The target was the putative B3 domain-containing protein At1g51970, from Brassicaceae.

Target sequence: MAQELDLELGLAPYDPWVLKKNLTESDLNNGFIILPKQDFEKIIRQMERGLVKNLGNGVEVKVHIIEEGPESDDYTLTLVKCRGNCMFRGGWYNMVKAKCYKPDDEIGLMWDKWSRRFLFHHIN

Starting minibinder sequence: SLHSPRAWLDKKKGYLSFEGSEGNVKVLPTKKKSAEAIRREGRKAAKLMPKKDAKAFLKAVEKVIKVLQQ

Predicted starting complex, target first:
């Protein structure tokens, strides 16, 4: 029995990039990026409790960049929540350097529950 | 709550977005990929999904390939 599909070309009625940020000079030059709090709280609700429970100490998470490039598209970053701030650190600088992101570039982030990893999108 | 799976293609950004019956979202890159590569990645992703979502997702993958080959 075939299941019907609702495919709408050229329109995106649902934006999968739950978290968005315009990159700053600090994001590009530091070893960490602070994630927008309200957006990241939406992501936390989708993540496994075991991961969320350990955010204070930091957890290693897989991040897949959906834009293919000559460098690796897969990174392991450290996600930490400290004093109300959620950030990627550990691996972030290497990822940014490899992808040559610039100030004011917009990025998107989502949690892929099925593959248990973050997806990272260079929006513009 | 449960609802029908949905899919759409963002041609400009080069990805397929798929919302499963429980609201989980999968993004599958399509930009500069052959039909064979898209199918291969689609099958990998489908193995992680509940059976009914996997069926709907793979149908969406084939529809996207048809659109991209026009």
């Amino acid at each position: 029995m075939a299941q019907e599909l609702d495919l709408e070309l050229g329109l995106a009625p649902y934006d999968p990039w739950v978290l968005k940020k315009n990159l700053t000079e600090s994001d590009l030059n530091n070893g960490f990026i602070i994630l927008p709090k309200q957006d990241f709280e939406k992501i936390i609700r989708q993540m496994e409790r075991g991961l969320v429970k350990n955010l204070g100490n930091g957890v290693e998470v897989k991040v897949h960049i959906i834009e293919e490039g000559p460098e690796s598209d897969d990174y392991t970053l450290t996600l930490v929540k400290c004093r109300g701030n959620c950030m990627f650190r550990g691996g972030w600088y290497n990822m940014v350097k490899a992808k040559c992101y610039k100030p004011d570039d917009e990025i998107g982030l989502m949690w892929d529950k099925w593959s248990r990893r973050f997806l990272f999108h260079h929006i513009n | 709550s449960l609802h029908s799976p949905r899919a759409w293609l963002d041609k400009k950004k080069g990805y397929l977005s798929f919302e499963g019956s429980e609201g989980n979202v999968k993004v599958l890159p399509t930009k500069k990929k052959s039909a064979e590569a898209i199918r291969r990645e689609g099958r990998k992703a489908a193995k992680l999904m509940p059976k009914k979502d996997a069926k709907a997702f793979l149908k969406a993958v084939e529809k996207v390939i048809k659109v991209l080959q026009q």

All structures and binding changes described here were computed, and none was confirmed by measurement.

## Round 1

Here is what F18A+M49L did to the starting binder: it lowered predicted affinity. Binder F18, on strand 2, and M49, in a loop, had both rested against target W114. The variant could not be placed reliably, so lost packing around that tryptophan was only a possible cause. The starting design remained the incumbent.

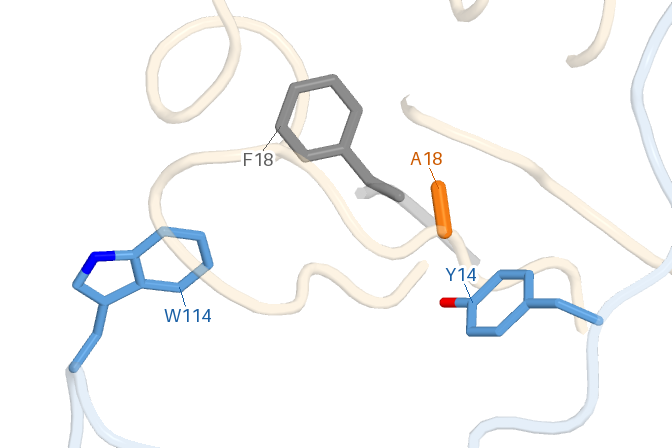
F18A near target Y14 and W114, with the old side chain gray, the new one orange and target residues blue. The close-ups each come from a single predicted structure, whose polar contacts are dashed; the text follows the consensus of the predictions, so the two can differ.

## Round 2

Predicted binding after A7V+W8Y+N24M was weaker. On binder strand 1, A7 had shared a backbone hydrogen bond with target D6, and W8 had covered target A12, P13 and Y14. On strand 3, N24 had met target K113 and W114. No dependable model emerged to show what replaced these contacts.

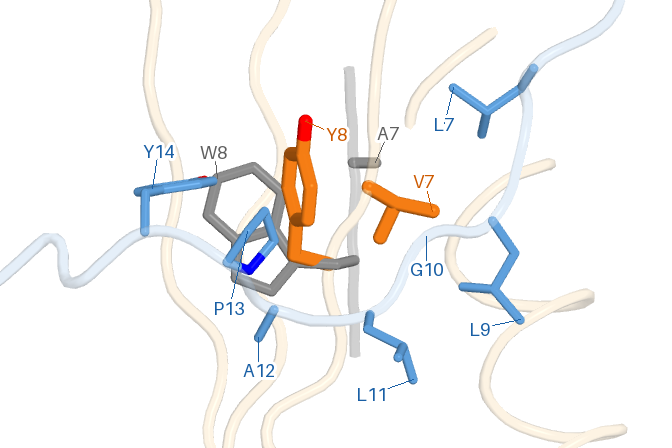
W8Y and A7V beside target L7 and L9 through Y14.

## Round 3

The expected effect of K13R+K33R was much stronger binding, and the variant became the incumbent. Binder loop position 13 traded a hydrogen bond to the backbone of target I123 for packing against that residue. Loop position 33 lost its salt bridge to target E68 and only grazed I66 and E68. These contacts did not explain the gain.

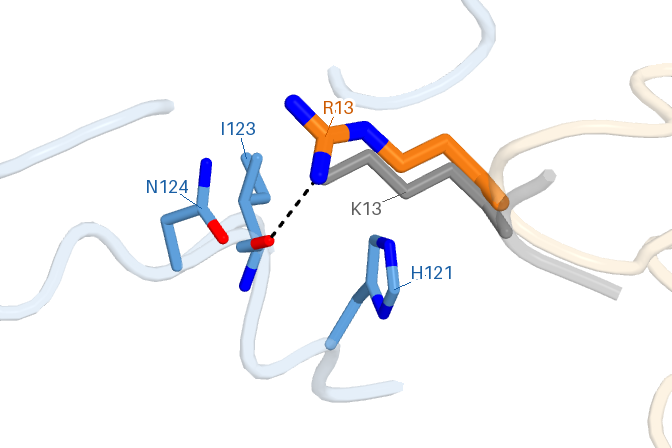
K13R near target H121, I123 and N124.

## Round 4

Introducing P29Y+V64E sharply lowered modelled affinity. On binder strand 3, P29 had touched target I66, and tyrosine reached E67 as well. Position 64, on helix 2, had no lasting contact in either form. The binder shifted and its L48 left target W114, suggesting that the pair disturbed the overall fit.

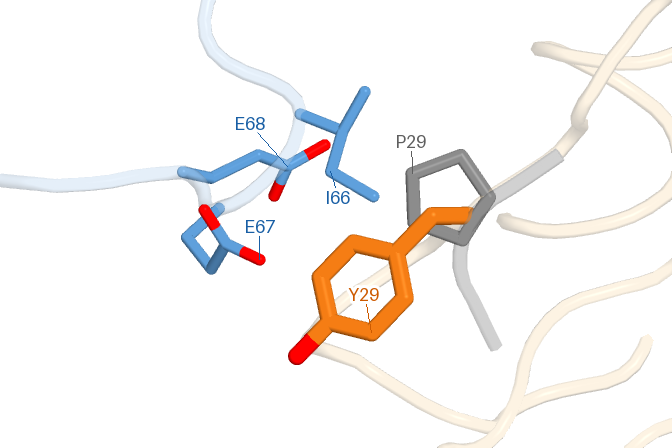
P29Y beside target I66, E67 and E68.

## Round 5

The effect of K11L+S17T+K26T on predicted binding was strongly positive, and all three were carried forward. On binder strand 3, K26 had formed a salt bridge with target D112 but lay near positively charged target R117. T26 hydrogen-bonded to D112 and stayed against target W114, plausibly relieving repulsion.

On strand 2, position 17 moved from target Y14 to P16, while loop position 11 still had no stable contact. Binder A7 gained a backbone hydrogen bond with target E8, and binder E19 a hydrogen bond to target Y14. No single substitution could be credited.

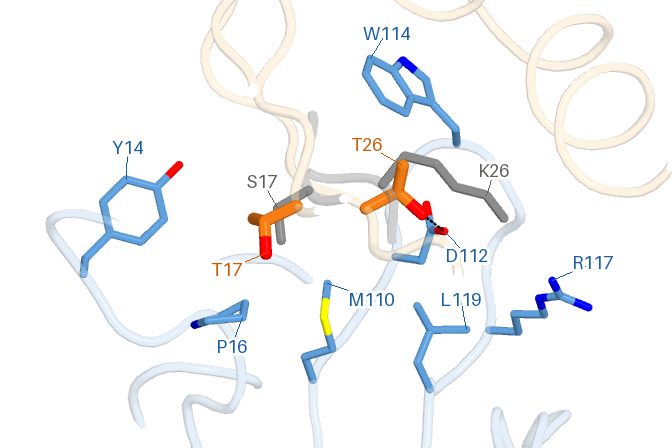
K26T and S17T with target Y14, P16, D112, W114 and R117.

## Round 6

What D53L+A60G did was greatly reduce computed affinity. On binder helix 2, leucine kept the contact of D53 with target W114, but glycine lost the light touch of A60 on target L5 and L7. The binder moved, and its W8 and L9 lost hydrogen bonds to target E8. Glycine's flexibility may have loosened the helix.

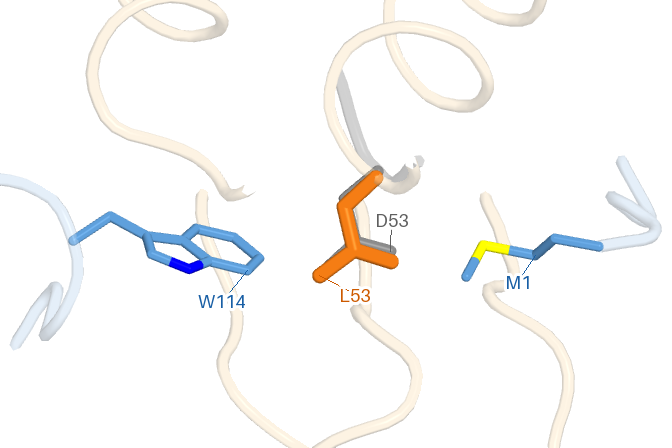
D53L with target M1 and W114.

## Round 7

Binding after V25H+M49R was predicted to be far weaker. Binder V25, on strand 3, had nestled against target Y14 and M110. Histidine hydrogen-bonded to Y14 but left M110, and binder E19 lost its own bond to Y14. Binder R49 still met target W114. Both sites may suit nonpolar side chains better.

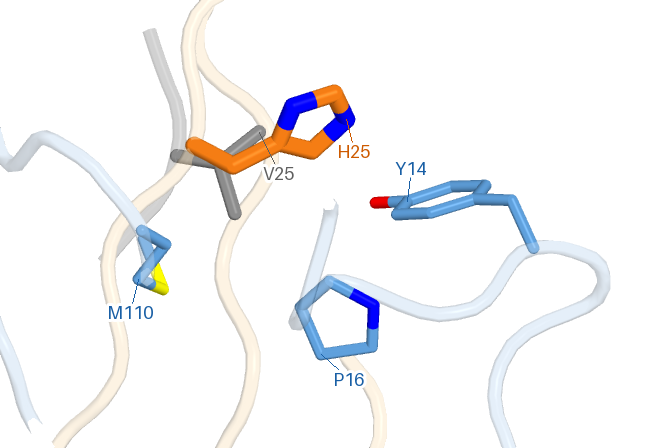
V25H among target Y14, P16 and M110.

## Round 8

The expected result of E19I+R33F+A56Y was much weaker binding. Isoleucine on binder strand 2 touched target Y14 without glutamate's hydrogen bond. In the incumbent's model, R33 bonded to the backbone of target I66 and paired with E68, whereas phenylalanine offered only packing along I66 to E68. Position 56, on helix 2, stayed marginal. Binder Y15 also lost its hydrogen bond to target W17, so lost polar interactions were a plausible cause.

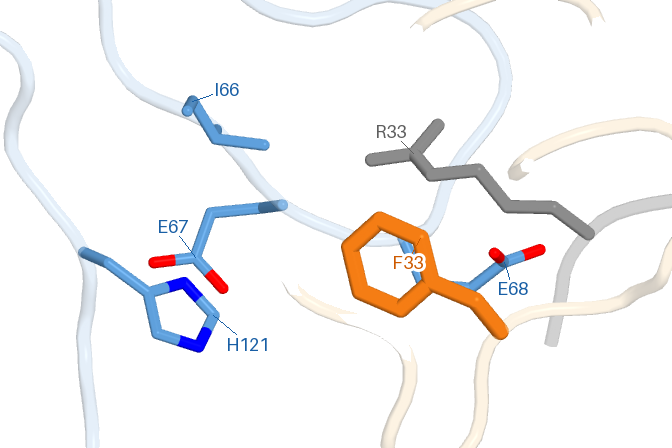
R33F near target I66, E67, E68 and H121.

## Round 9

Introducing T17V+T30I+R33K left predicted affinity about the same, and the incumbent stayed. Binder V17, similar in shape to threonine, still met target P16, and loop position 30 remained unengaged. Binder K33 preserved the salt bridge to target E68, though not the bond to the I66 backbone.

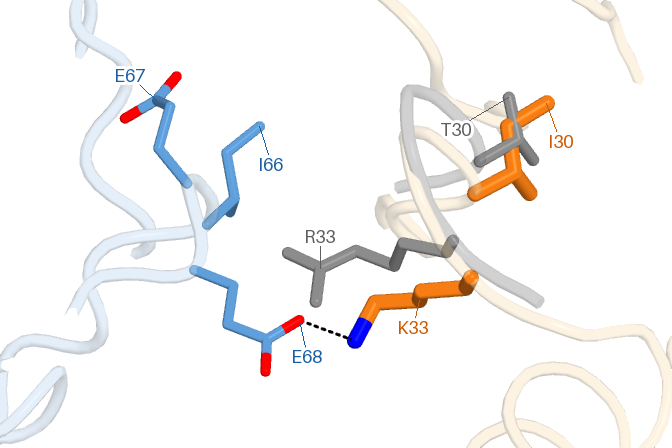
R33K and T30I near target I66, E67 and E68.

## Round 10

The computed effect of K32G+V64A on binding was roughly neutral, and the pair was not kept. Binder loop position 32 had no steady partner either way, while position 64 went from brushing target L7 to brushing L9. Packing gained by binder Y15 and T17 may have offset contacts lost by W8.

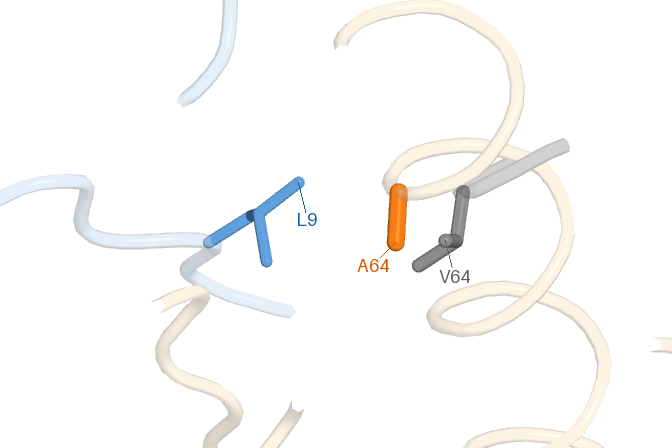
V64A beside target L9.

## Round 11

Here is what V25F+T30V+R33K did: it lowered modelled affinity. Binder K33 kept the salt bridge to target E68, and position 30 stayed unengaged. Like histidine earlier, binder F25 retained target Y14 but lost M110, and the hydrogen bond from binder E19 disappeared again. This repetition suggested that rings fit position 25 poorly.

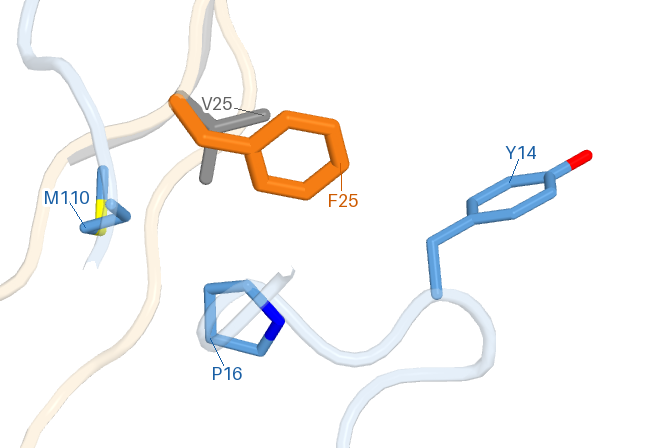
V25F among target Y14, P16 and M110.

## Round 12

Predicted binding after N24D+P50L+V67F was far weaker. Binder D24 gained a salt bridge to target K113, and F67, on helix 2, still met target L9. However, loop position 50 and binder D53 both came away from target W114. The rigid proline may have held that loop in place, although its role was not isolated.

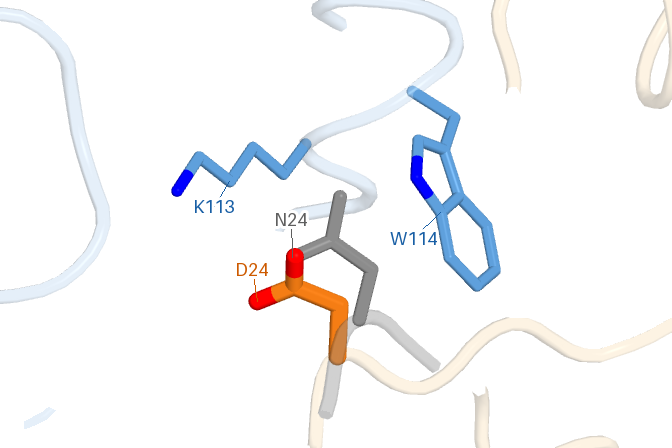
N24D beside target K113 and W114.

## Round 13

The expected effect of R6Q+N24Y+K63A was binding neither clearly stronger nor weaker, so the incumbent stood. Binder Y24 added a hydrogen bond to target K113. On helix 2, A63 kept target L7 but lost lysine's bond to the L5 backbone, perhaps cancelling that gain. Position 6, on strand 1, remained peripheral.

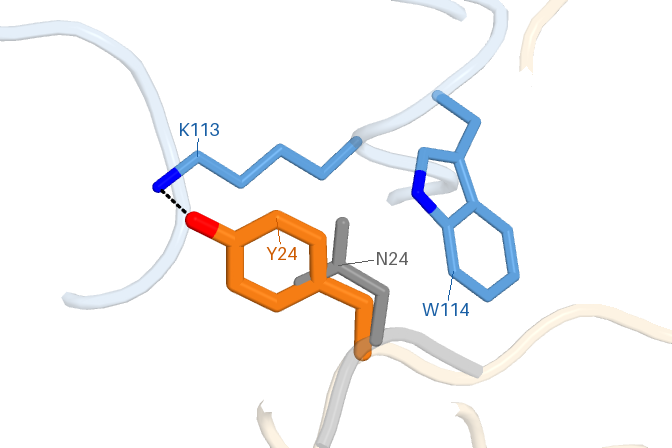
N24Y beside target K113 and W114.

## Round 14

Introducing N24D+K32G+K63L raised predicted affinity and gave a new incumbent. Binder L63 exchanged a hydrogen bond for nonpolar contact with target L5 and kept L7. Binder G32 skimmed target E68 to P70, D24 stayed against target K113 and W114, and binder A7 and W8 lost hydrogen bonds to target E8. Leucine meeting leucines was a plausible benefit, but was never tested alone.

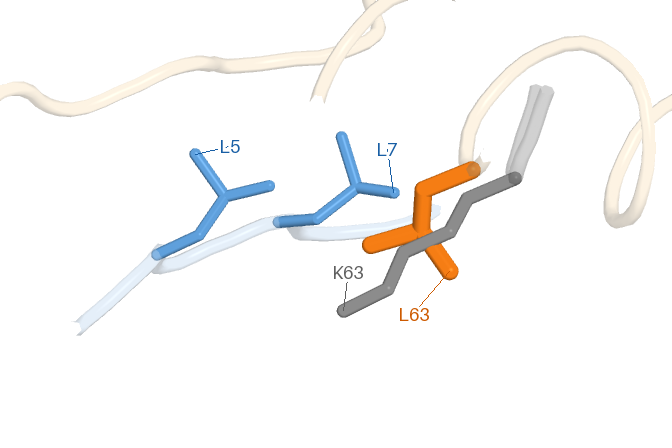
K63L beside target L5 and L7.

## Round 15

The effect of F18L+D24R on modelled binding was strongly negative. Both positions still touched target W114, but binder V27 lost target I66, and binder K31 lost target E68 and G69. Removing an aromatic partner of W114, or placing positive charge beside target K113, may have been responsible.

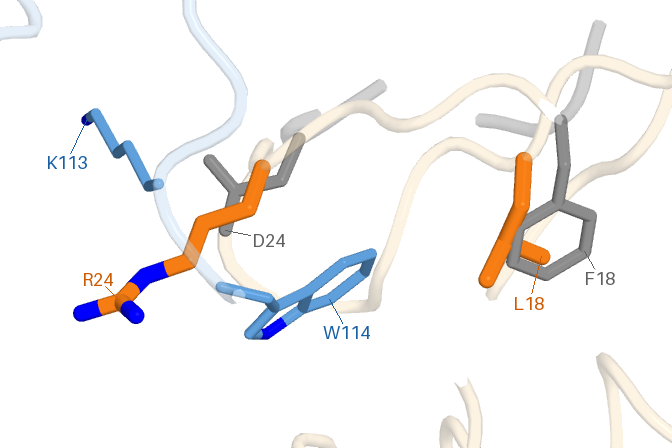
D24R and F18L with target K113 and W114.

## Round 16

What Y15A+R33E+M49F did was cut predicted affinity sharply. Binder Y15, on strand 2, had contacted target P16, W17, I66 and H121. Binder R33 had hydrogen-bonded along the target's E67 to S72 loop, and M49 had met target W114. No trustworthy placement resulted, leaving the missing ring and repulsion from that acidic loop as possible causes.

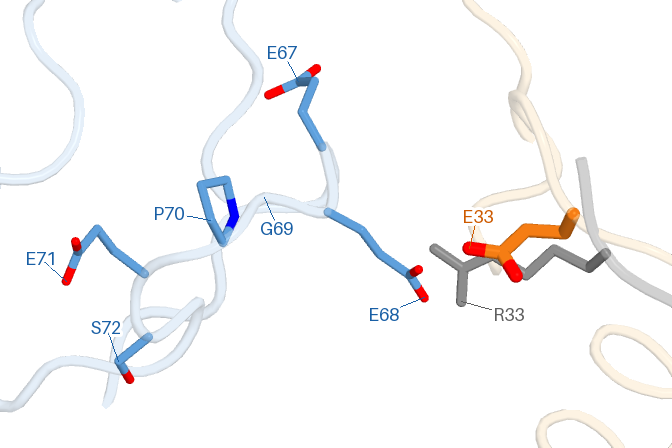
R33E along the target loop from E67 to S72.

## Round 17

Computed binding after W8K+D10F was much weaker. On binder strand 1, position 8 left target P13 and Y14 for E4, while position 10 moved from target A12 to Y14. Binder V27 and K31 also lost contacts. The new phenylalanine apparently could not stand in for the tryptophan.

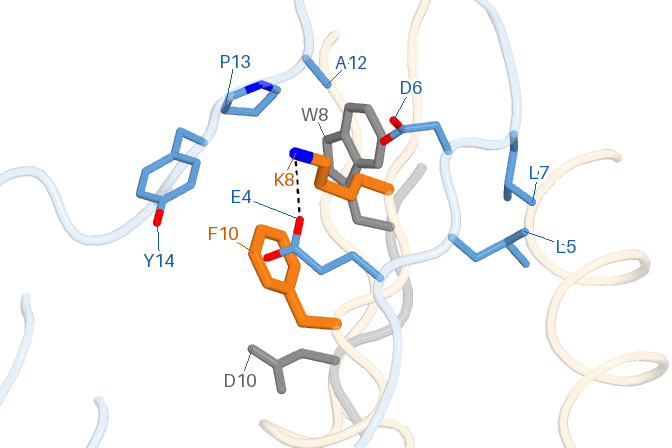
W8K and D10F with target E4, A12, P13 and Y14.

## Final design

The round 14 variant was best overall, with far stronger predicted binding than the start. It carried K11L+K13R+S17T+N24D+K26T+K32G+K33R+K63L. In its confidently modelled interface, binder L11 lay against target L9 and G10, and binder R13 formed a salt bridge with target D15, though close to the like charge of K20.

Final sequence: SLHSPRAWLDLKRGYLTFEGSEGDVTVLPTKGRSAEAIRREGRKAAKLMPKKDAKAFLKAVELVIKVLQQ

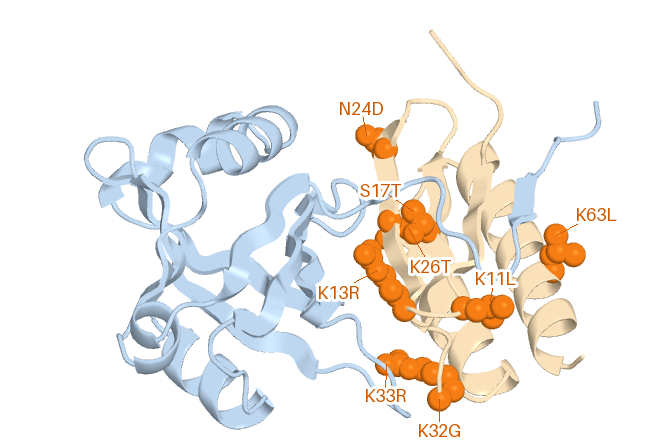
The final complex, with the target pale blue, the binder pale orange and side chains that differ from the start as orange spheres.

## What the predictions favored

Because substitutions came in groups, preferences at single positions were inferred. The predictions favored surrounding target W114 with binder F18, L48, M49, P50 and D53, plus a small, uncharged hydrogen-bonding residue at 26 for target D112. Along the binder's strands, they favored aromatic W8 and Y15 and compact V25, V27 and P29, together covering target P13, Y14, P16, W17, I66 and M110. Nonpolar binder residues at 63, 64 and 67 suited target L5, L7 and L9, and arginine or lysine at binder 33 suited the acidic loop around target E68.

The predictions disfavored variants with rings at binder 25 or 29, an acidic or aromatic residue at 33, arginine at 24 or glycine at 60, and those lacking P50 or the original aromatics at 8, 15 and 18.